Designing a minibinder against a GIY-YIG nuclease family protein

An aspartate sits on a strand of the target with leucines close by, a negative charge amid nonpolar side chains. The target was a GIY-YIG nuclease family protein from Hyphomicrobiales, or possibly one domain of it, and the binder was a helical protein of 67 residues. All structures and outcomes here were computed, not measured.

Target sequence: MPKHLVVAVDWFGPYKSIEDARAVMRQDNFAPGLYFAIGRTDPDEEIQPQYVGISTALASKVGNRHHKLGKIDNLSLWVGEVGTAAPGGRKLKKTPPTLDMAEWLLAFFLAPALNQKKTIDIPNVAVSLLNRWWKTDYETPYVRRPHADWPDLIDYLGHYYPTKIVWFGGKLKRVPPIIPSA

Starting binder: MTAYEILEALLQEALAELAEEGETPSPEHVAELREYIAERAEAYEKYGESPEYITQQFRAILDVLLR

That aspartate, D155, was met by Y36 and R40 from the binder's second helix. The third helix ran past the target's H4, V6, L130 and V166. Each step mutated the current lead, the best design so far, and was compared with it.

Step 1, R40→N, was predicted to be harmful. In helix 2, the binder's R40 had formed a salt bridge with the target's D155, hydrogen-bonded to S128 and lain against L157. The variant could not be placed reliably on the target, probably because asparagine is too short and lacks the charge to pair with D155.

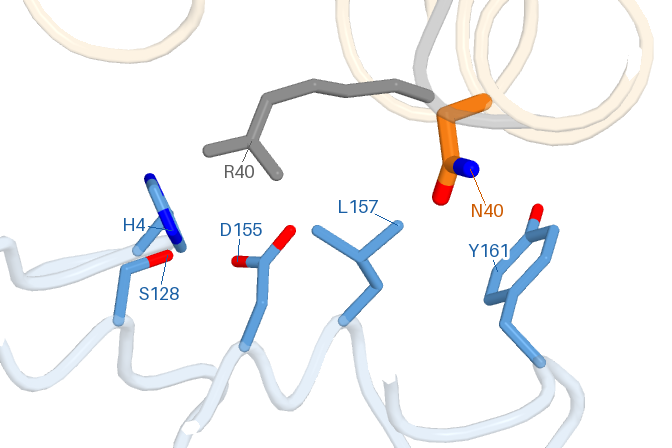
R40→N overlaid on the earlier pose near the target's S128, D155 and L157, with the old side chain gray, the new one orange and target residues blue. Only one of the repeated predictions is pictured each time, with dashes for its possible hydrogen bonds; the text counts only contacts that most of the models share.

Step 2, I61→V in helix 3, came out behind in the prediction. The isoleucine had only grazed the target's S128 and L153, yet removing one carbon left the binding arrangement uncertain. Such light contacts do not readily explain the loss.

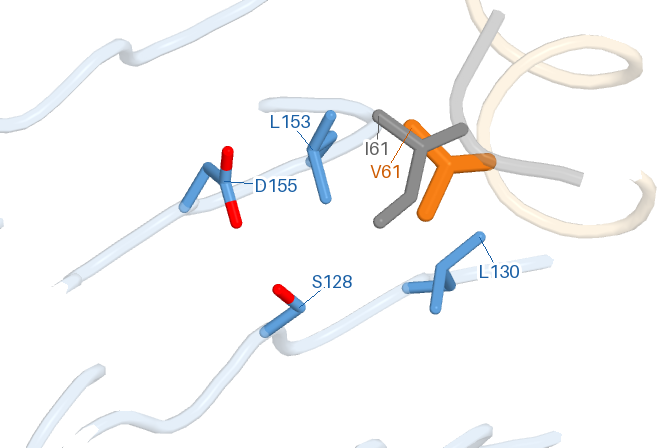
I61→V beside the target's S128, L130 and L153.

With L65→V in step 3, the modelled interaction got weaker. Near the end of helix 3, leucine had rested on the target's V166, and no dependable complex emerged without it. Valine is shorter and less comfortable in a helix, and either property may have mattered.

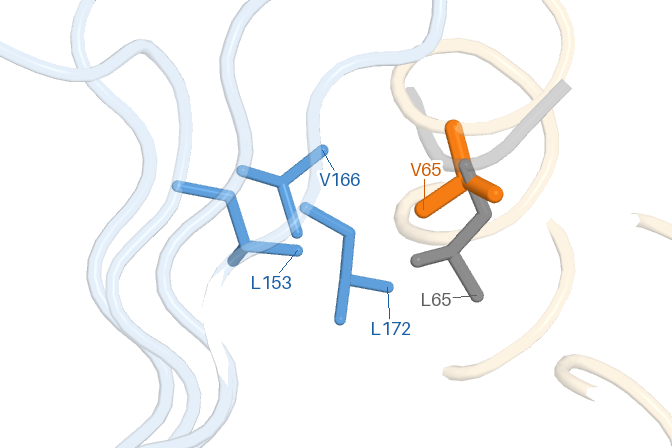
L65→V overlaid on the earlier pose near the target's L153, V166 and L172.

Step 4 made Y53→F, and predicted binding was weaker. This helix 3 tyrosine had hydrogen-bonded to the backbone of the target's H4. Phenylalanine keeps the ring without the hydroxyl, so it may have kept the bulk with no polar bond to compensate. Its position on the target was unresolved.

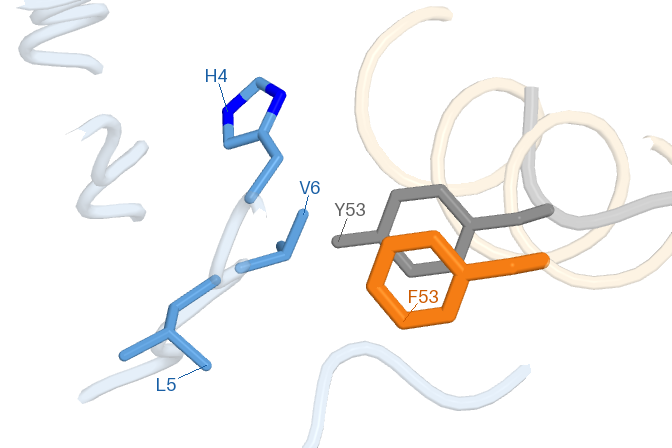
Y53→F next to the target's H4, L5 and V6.

E42→R, in step 5, was predicted to bind more weakly. The helix 2 glutamate had lain against the target's Y161, and the arginine variant found no convincing fit. Contact with an uncharged ring does little to explain why reversing the charge mattered.

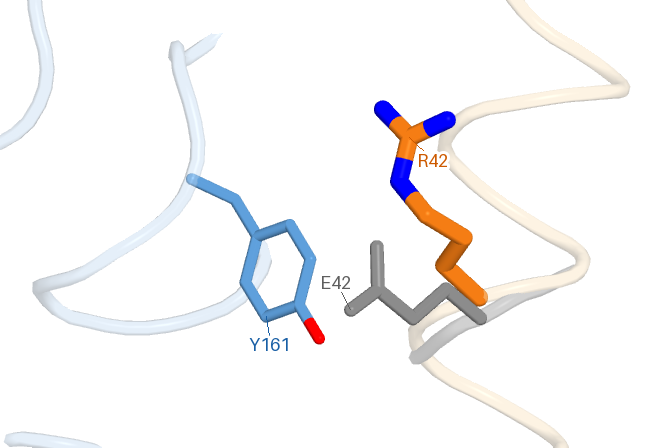
E42→R beside the target's Y161.

In step 6, E35→K came out behind in the prediction. E35, also in helix 2, had been just within reach of the target's R174. Lysine would bring like charges together, a plausible reason why the variant had no well-defined placement.

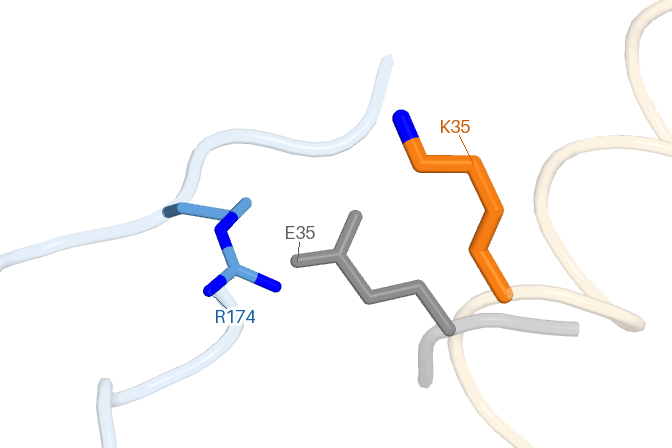
E35→K near the target's R174.

Step 7, E49→K, weakened the modelled interaction. From the loop between helices 2 and 3, E49 had brushed the target's K3 and H4. The new complex was too uncertain to read, but a lysine could have been repelled by K3.

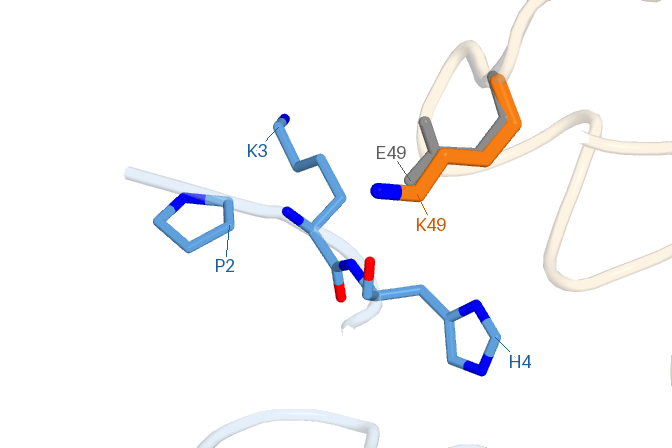
E49→K overlaid on the earlier pose near the target's P2, K3 and H4.

A43→E was predicted to be harmful in step 8. The small helix 2 alanine had nestled against the target's L157 and Y161. A larger, charged group probably suited this nonpolar spot poorly, and no trustworthy arrangement was found.

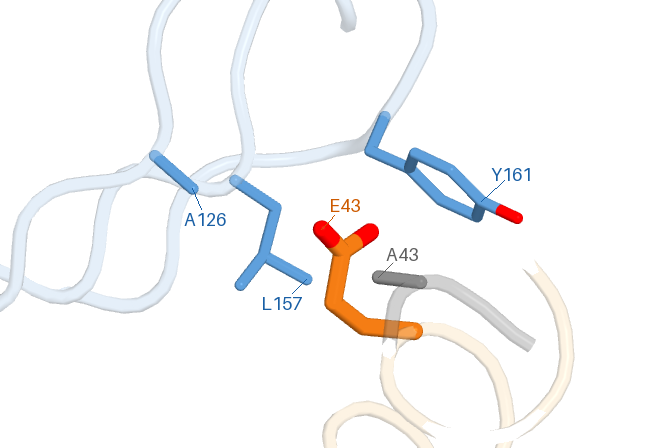
A43→E by the target's L157 and Y161.

Step 9, E49→A, gave weaker predicted binding. The glutamate's light contact with the target's K3 and H4 gave way to an unresolved complex. Alanine adds no positive charge, so repulsion alone could not account for both results here; the acid itself seemed useful.

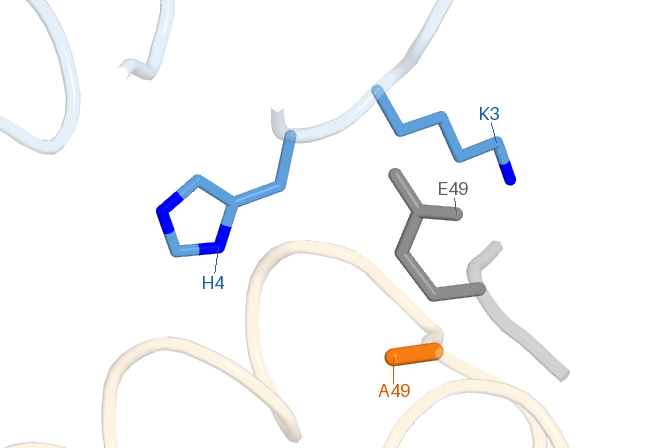
E49→A near the target's K3 and H4.

Step 10, Y53→D, came out ahead in the prediction and became the current lead. The bond to the target's H4 backbone disappeared, and aspartate only skimmed P2. However, the binder's E49 now settled against K3 and H4, and its I61 against S128. Read with step 4, this suggested that the hydrogen bond was dispensable once the ring went too, perhaps because a small acid let the binder sit closer to this basic stretch.

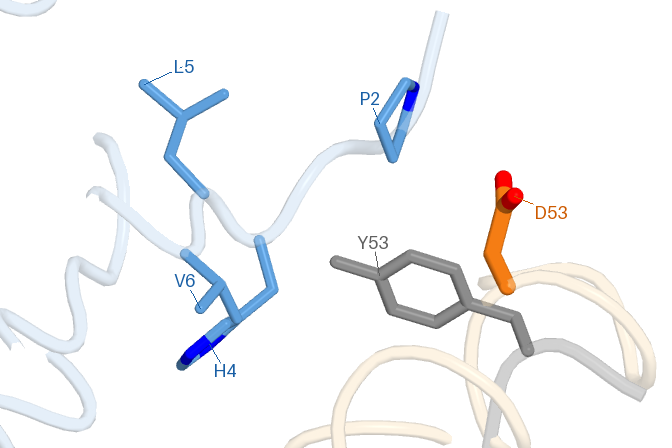
Y53→D near the target's P2, H4 and V6.

In step 11, K46→W was predicted to bind more weakly. The helix 2 lysine had made only glancing contact with the target's Y160 and Y161. Tryptophan might pack on such rings, but the variant could not be positioned with confidence, and the contacts left the reason open.

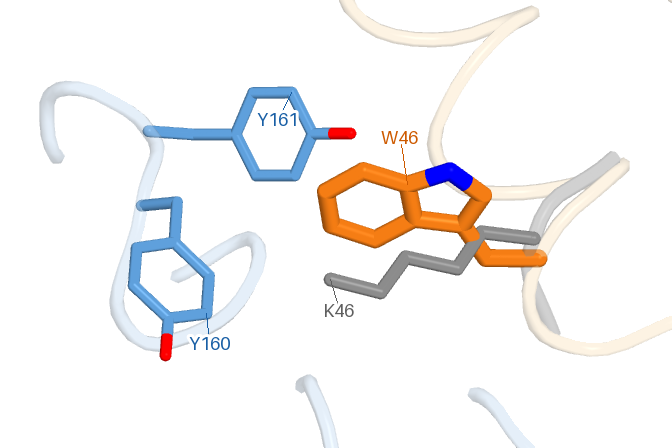
K46→W overlaid on the earlier pose beside the target's Y160 and Y161.

R67→K, in step 12, made the modelled interaction weaker. In the current lead, this terminal arginine lay on the target's F168 and formed a salt bridge with D152. Lysine kept the F168 contact and gained a backbone-to-backbone hydrogen bond with G169, but lost the bridge. Arginine's longer reach may have been the difference.

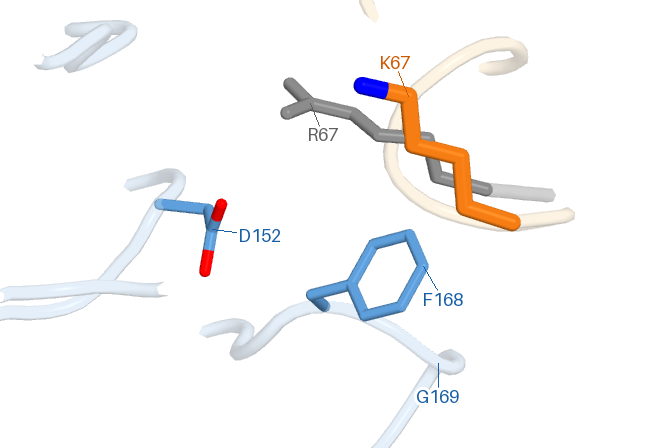
R67→K among the target's D152, F168 and G169.

Step 13 combined E42→R with A60→L and came out behind in the prediction. E42 had rested on the target's Y161, while A60, in helix 3, had scarcely reached L130. No reliable complex formed in the model. Because E42→R had already been unfavorable alone, the leucine's own effect remained unknown.

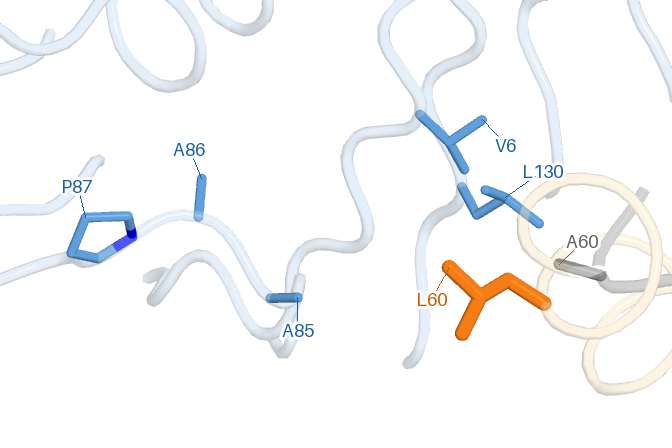
A60→L near the target's V6, P87 and L130.

Step 14 paired H29→Y with R40→K, and predicted binding was much stronger. In helix 2, H29 had had no lasting contact with the target, whereas tyrosine lay against G170 and L172. K40 gave up arginine's hydrogen bonds to the target's H4 and S128 but kept the D155 salt bridge and L157 contact, consistent with a need for a long, positive side chain. The binder's V64 also reached V166, while its Y47 and Q57 lost backbone bonds to L157 and H4, respectively. Neither mutation could be credited alone, and both passed into the current lead.

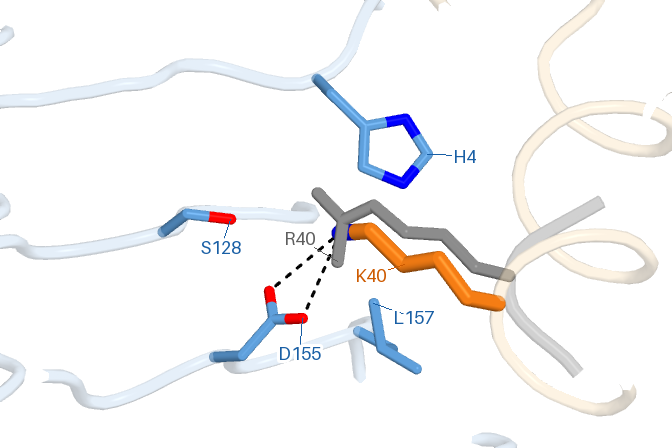
R40→K with the target's H4, S128, D155 and L157.

Y29→F was predicted to be harmful in step 15. The ring still touched the target's G170 but no longer L172. The backbone bonds lost in step 14 returned, while the binder's V64 left V166 and its R67 lost a backbone bond to G169. Tyrosine's hydroxyl may have helped seat this end of the interface, although it showed no hydrogen bond to the target.

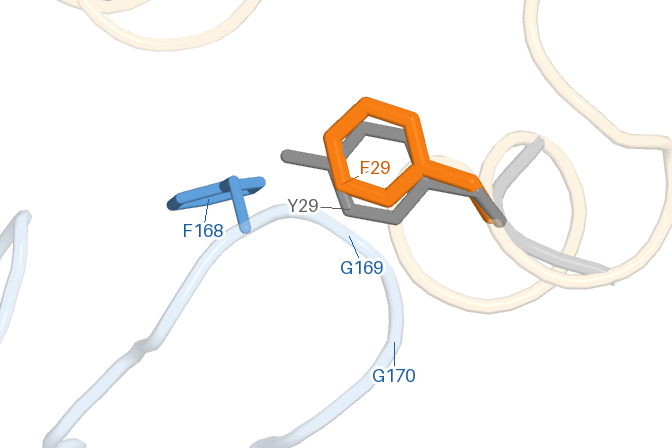
Y29→F near the target's F168, G169 and G170, with the old binder overlaid on the new pose.

After Y47→D in step 16, the modelled interaction got far stronger, and this variant became the current lead. At the end of helix 2, tyrosine had leaned on the target's M1, H4 and A126. Aspartate kept only H4, but now hydrogen-bonded to it. The binder's G48 and E49 both gained hydrogen bonds to K3, and E49 shifted its packing from H4 to P2. As at position 53, exchanging a ring for a small acid seemed to let the loop engage the target's N-terminal segment.

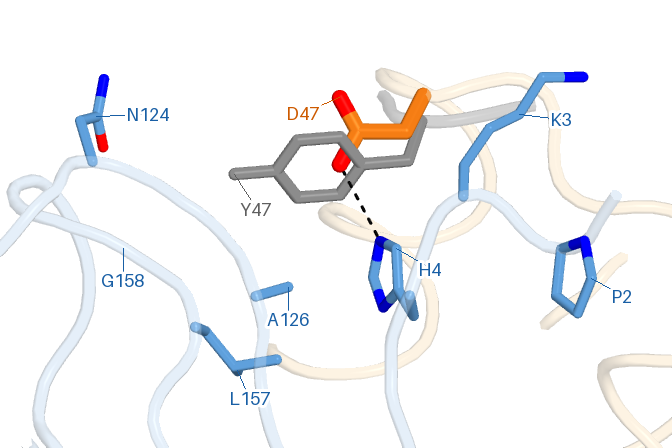
Y47→D beside the target's P2, K3, H4 and A126.

Step 17, E39→Q with A43→E, came out far behind in the prediction. In helix 2, E39 had touched the target's P162 and formed salt bridges with K164 and R174; neutral glutamine made hydrogen bonds to that pair instead. E43 kept alanine's contact with L157 but lost Y161. The binder shifted, separating its Y29 from L172, E42 from Y161 and R67 from G169. Lost charge pairing and crowding were both plausible causes. Step 8 cast suspicion on A43→E, but the two effects could not be separated.

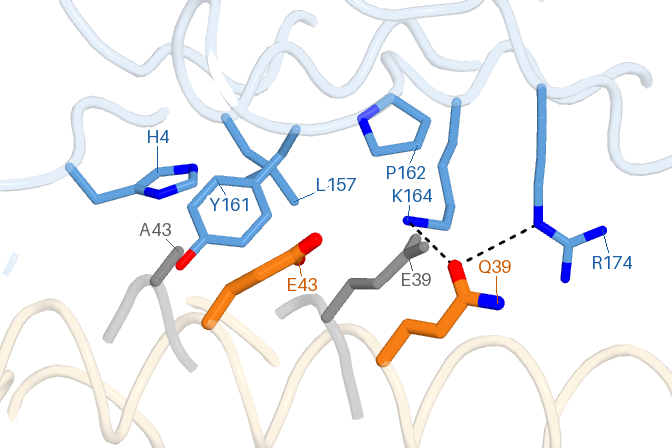
E39→Q and A43→E near the target's L157, Y161, K164 and R174.

The best design overall came from step 16 and carried H29→Y, R40→K, Y47→D and Y53→D. It was predicted to bind far more tightly than the starting binder, with a confidently modelled interface.

Final binder: MTAYEILEALLQEALAELAEEGETPSPEYVAELREYIAEKAEAYEKDGESPEDITQQFRAILDVLLR

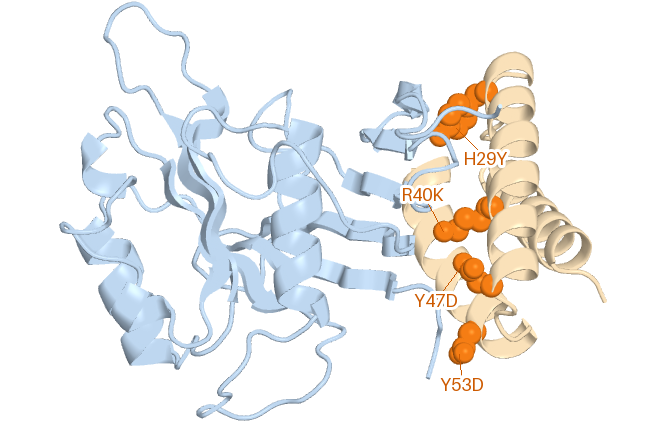
The final complex, with the target pale blue, the binder pale orange and side chains that differ from the start as orange spheres.

Against this target, the predictions favored matched charges along helix 2. The binder's Y36 and a long, positive residue at 40 met the target's D155, with K40 also bonding to S128 in the final model. The binder's E35 paired with R174, and E39 with both K164 and R174. Toward the target's P2, K3 and H4, the preference was for acids: aspartate at binder positions 47 and 53, and glutamate at 49.

Around these polar contacts, the predictions favored tyrosine at binder position 29 over the target's G170 and L172, alanine at 43 against L157 and Y161, and glutamate at 42 beside Y161. Isoleucine at 61 and leucine at 65, together with V64, supplied the packing of helix 3, and arginine at 67 rested on the target's F168. The changes to avoid, on these predictions, were a short neutral residue at 40, positive charge at 35, 42 or 49, alanine at 49, glutamate at 43, tryptophan at 46, phenylalanine at 29 or 53, valine at 61 or 65, and lysine at 67.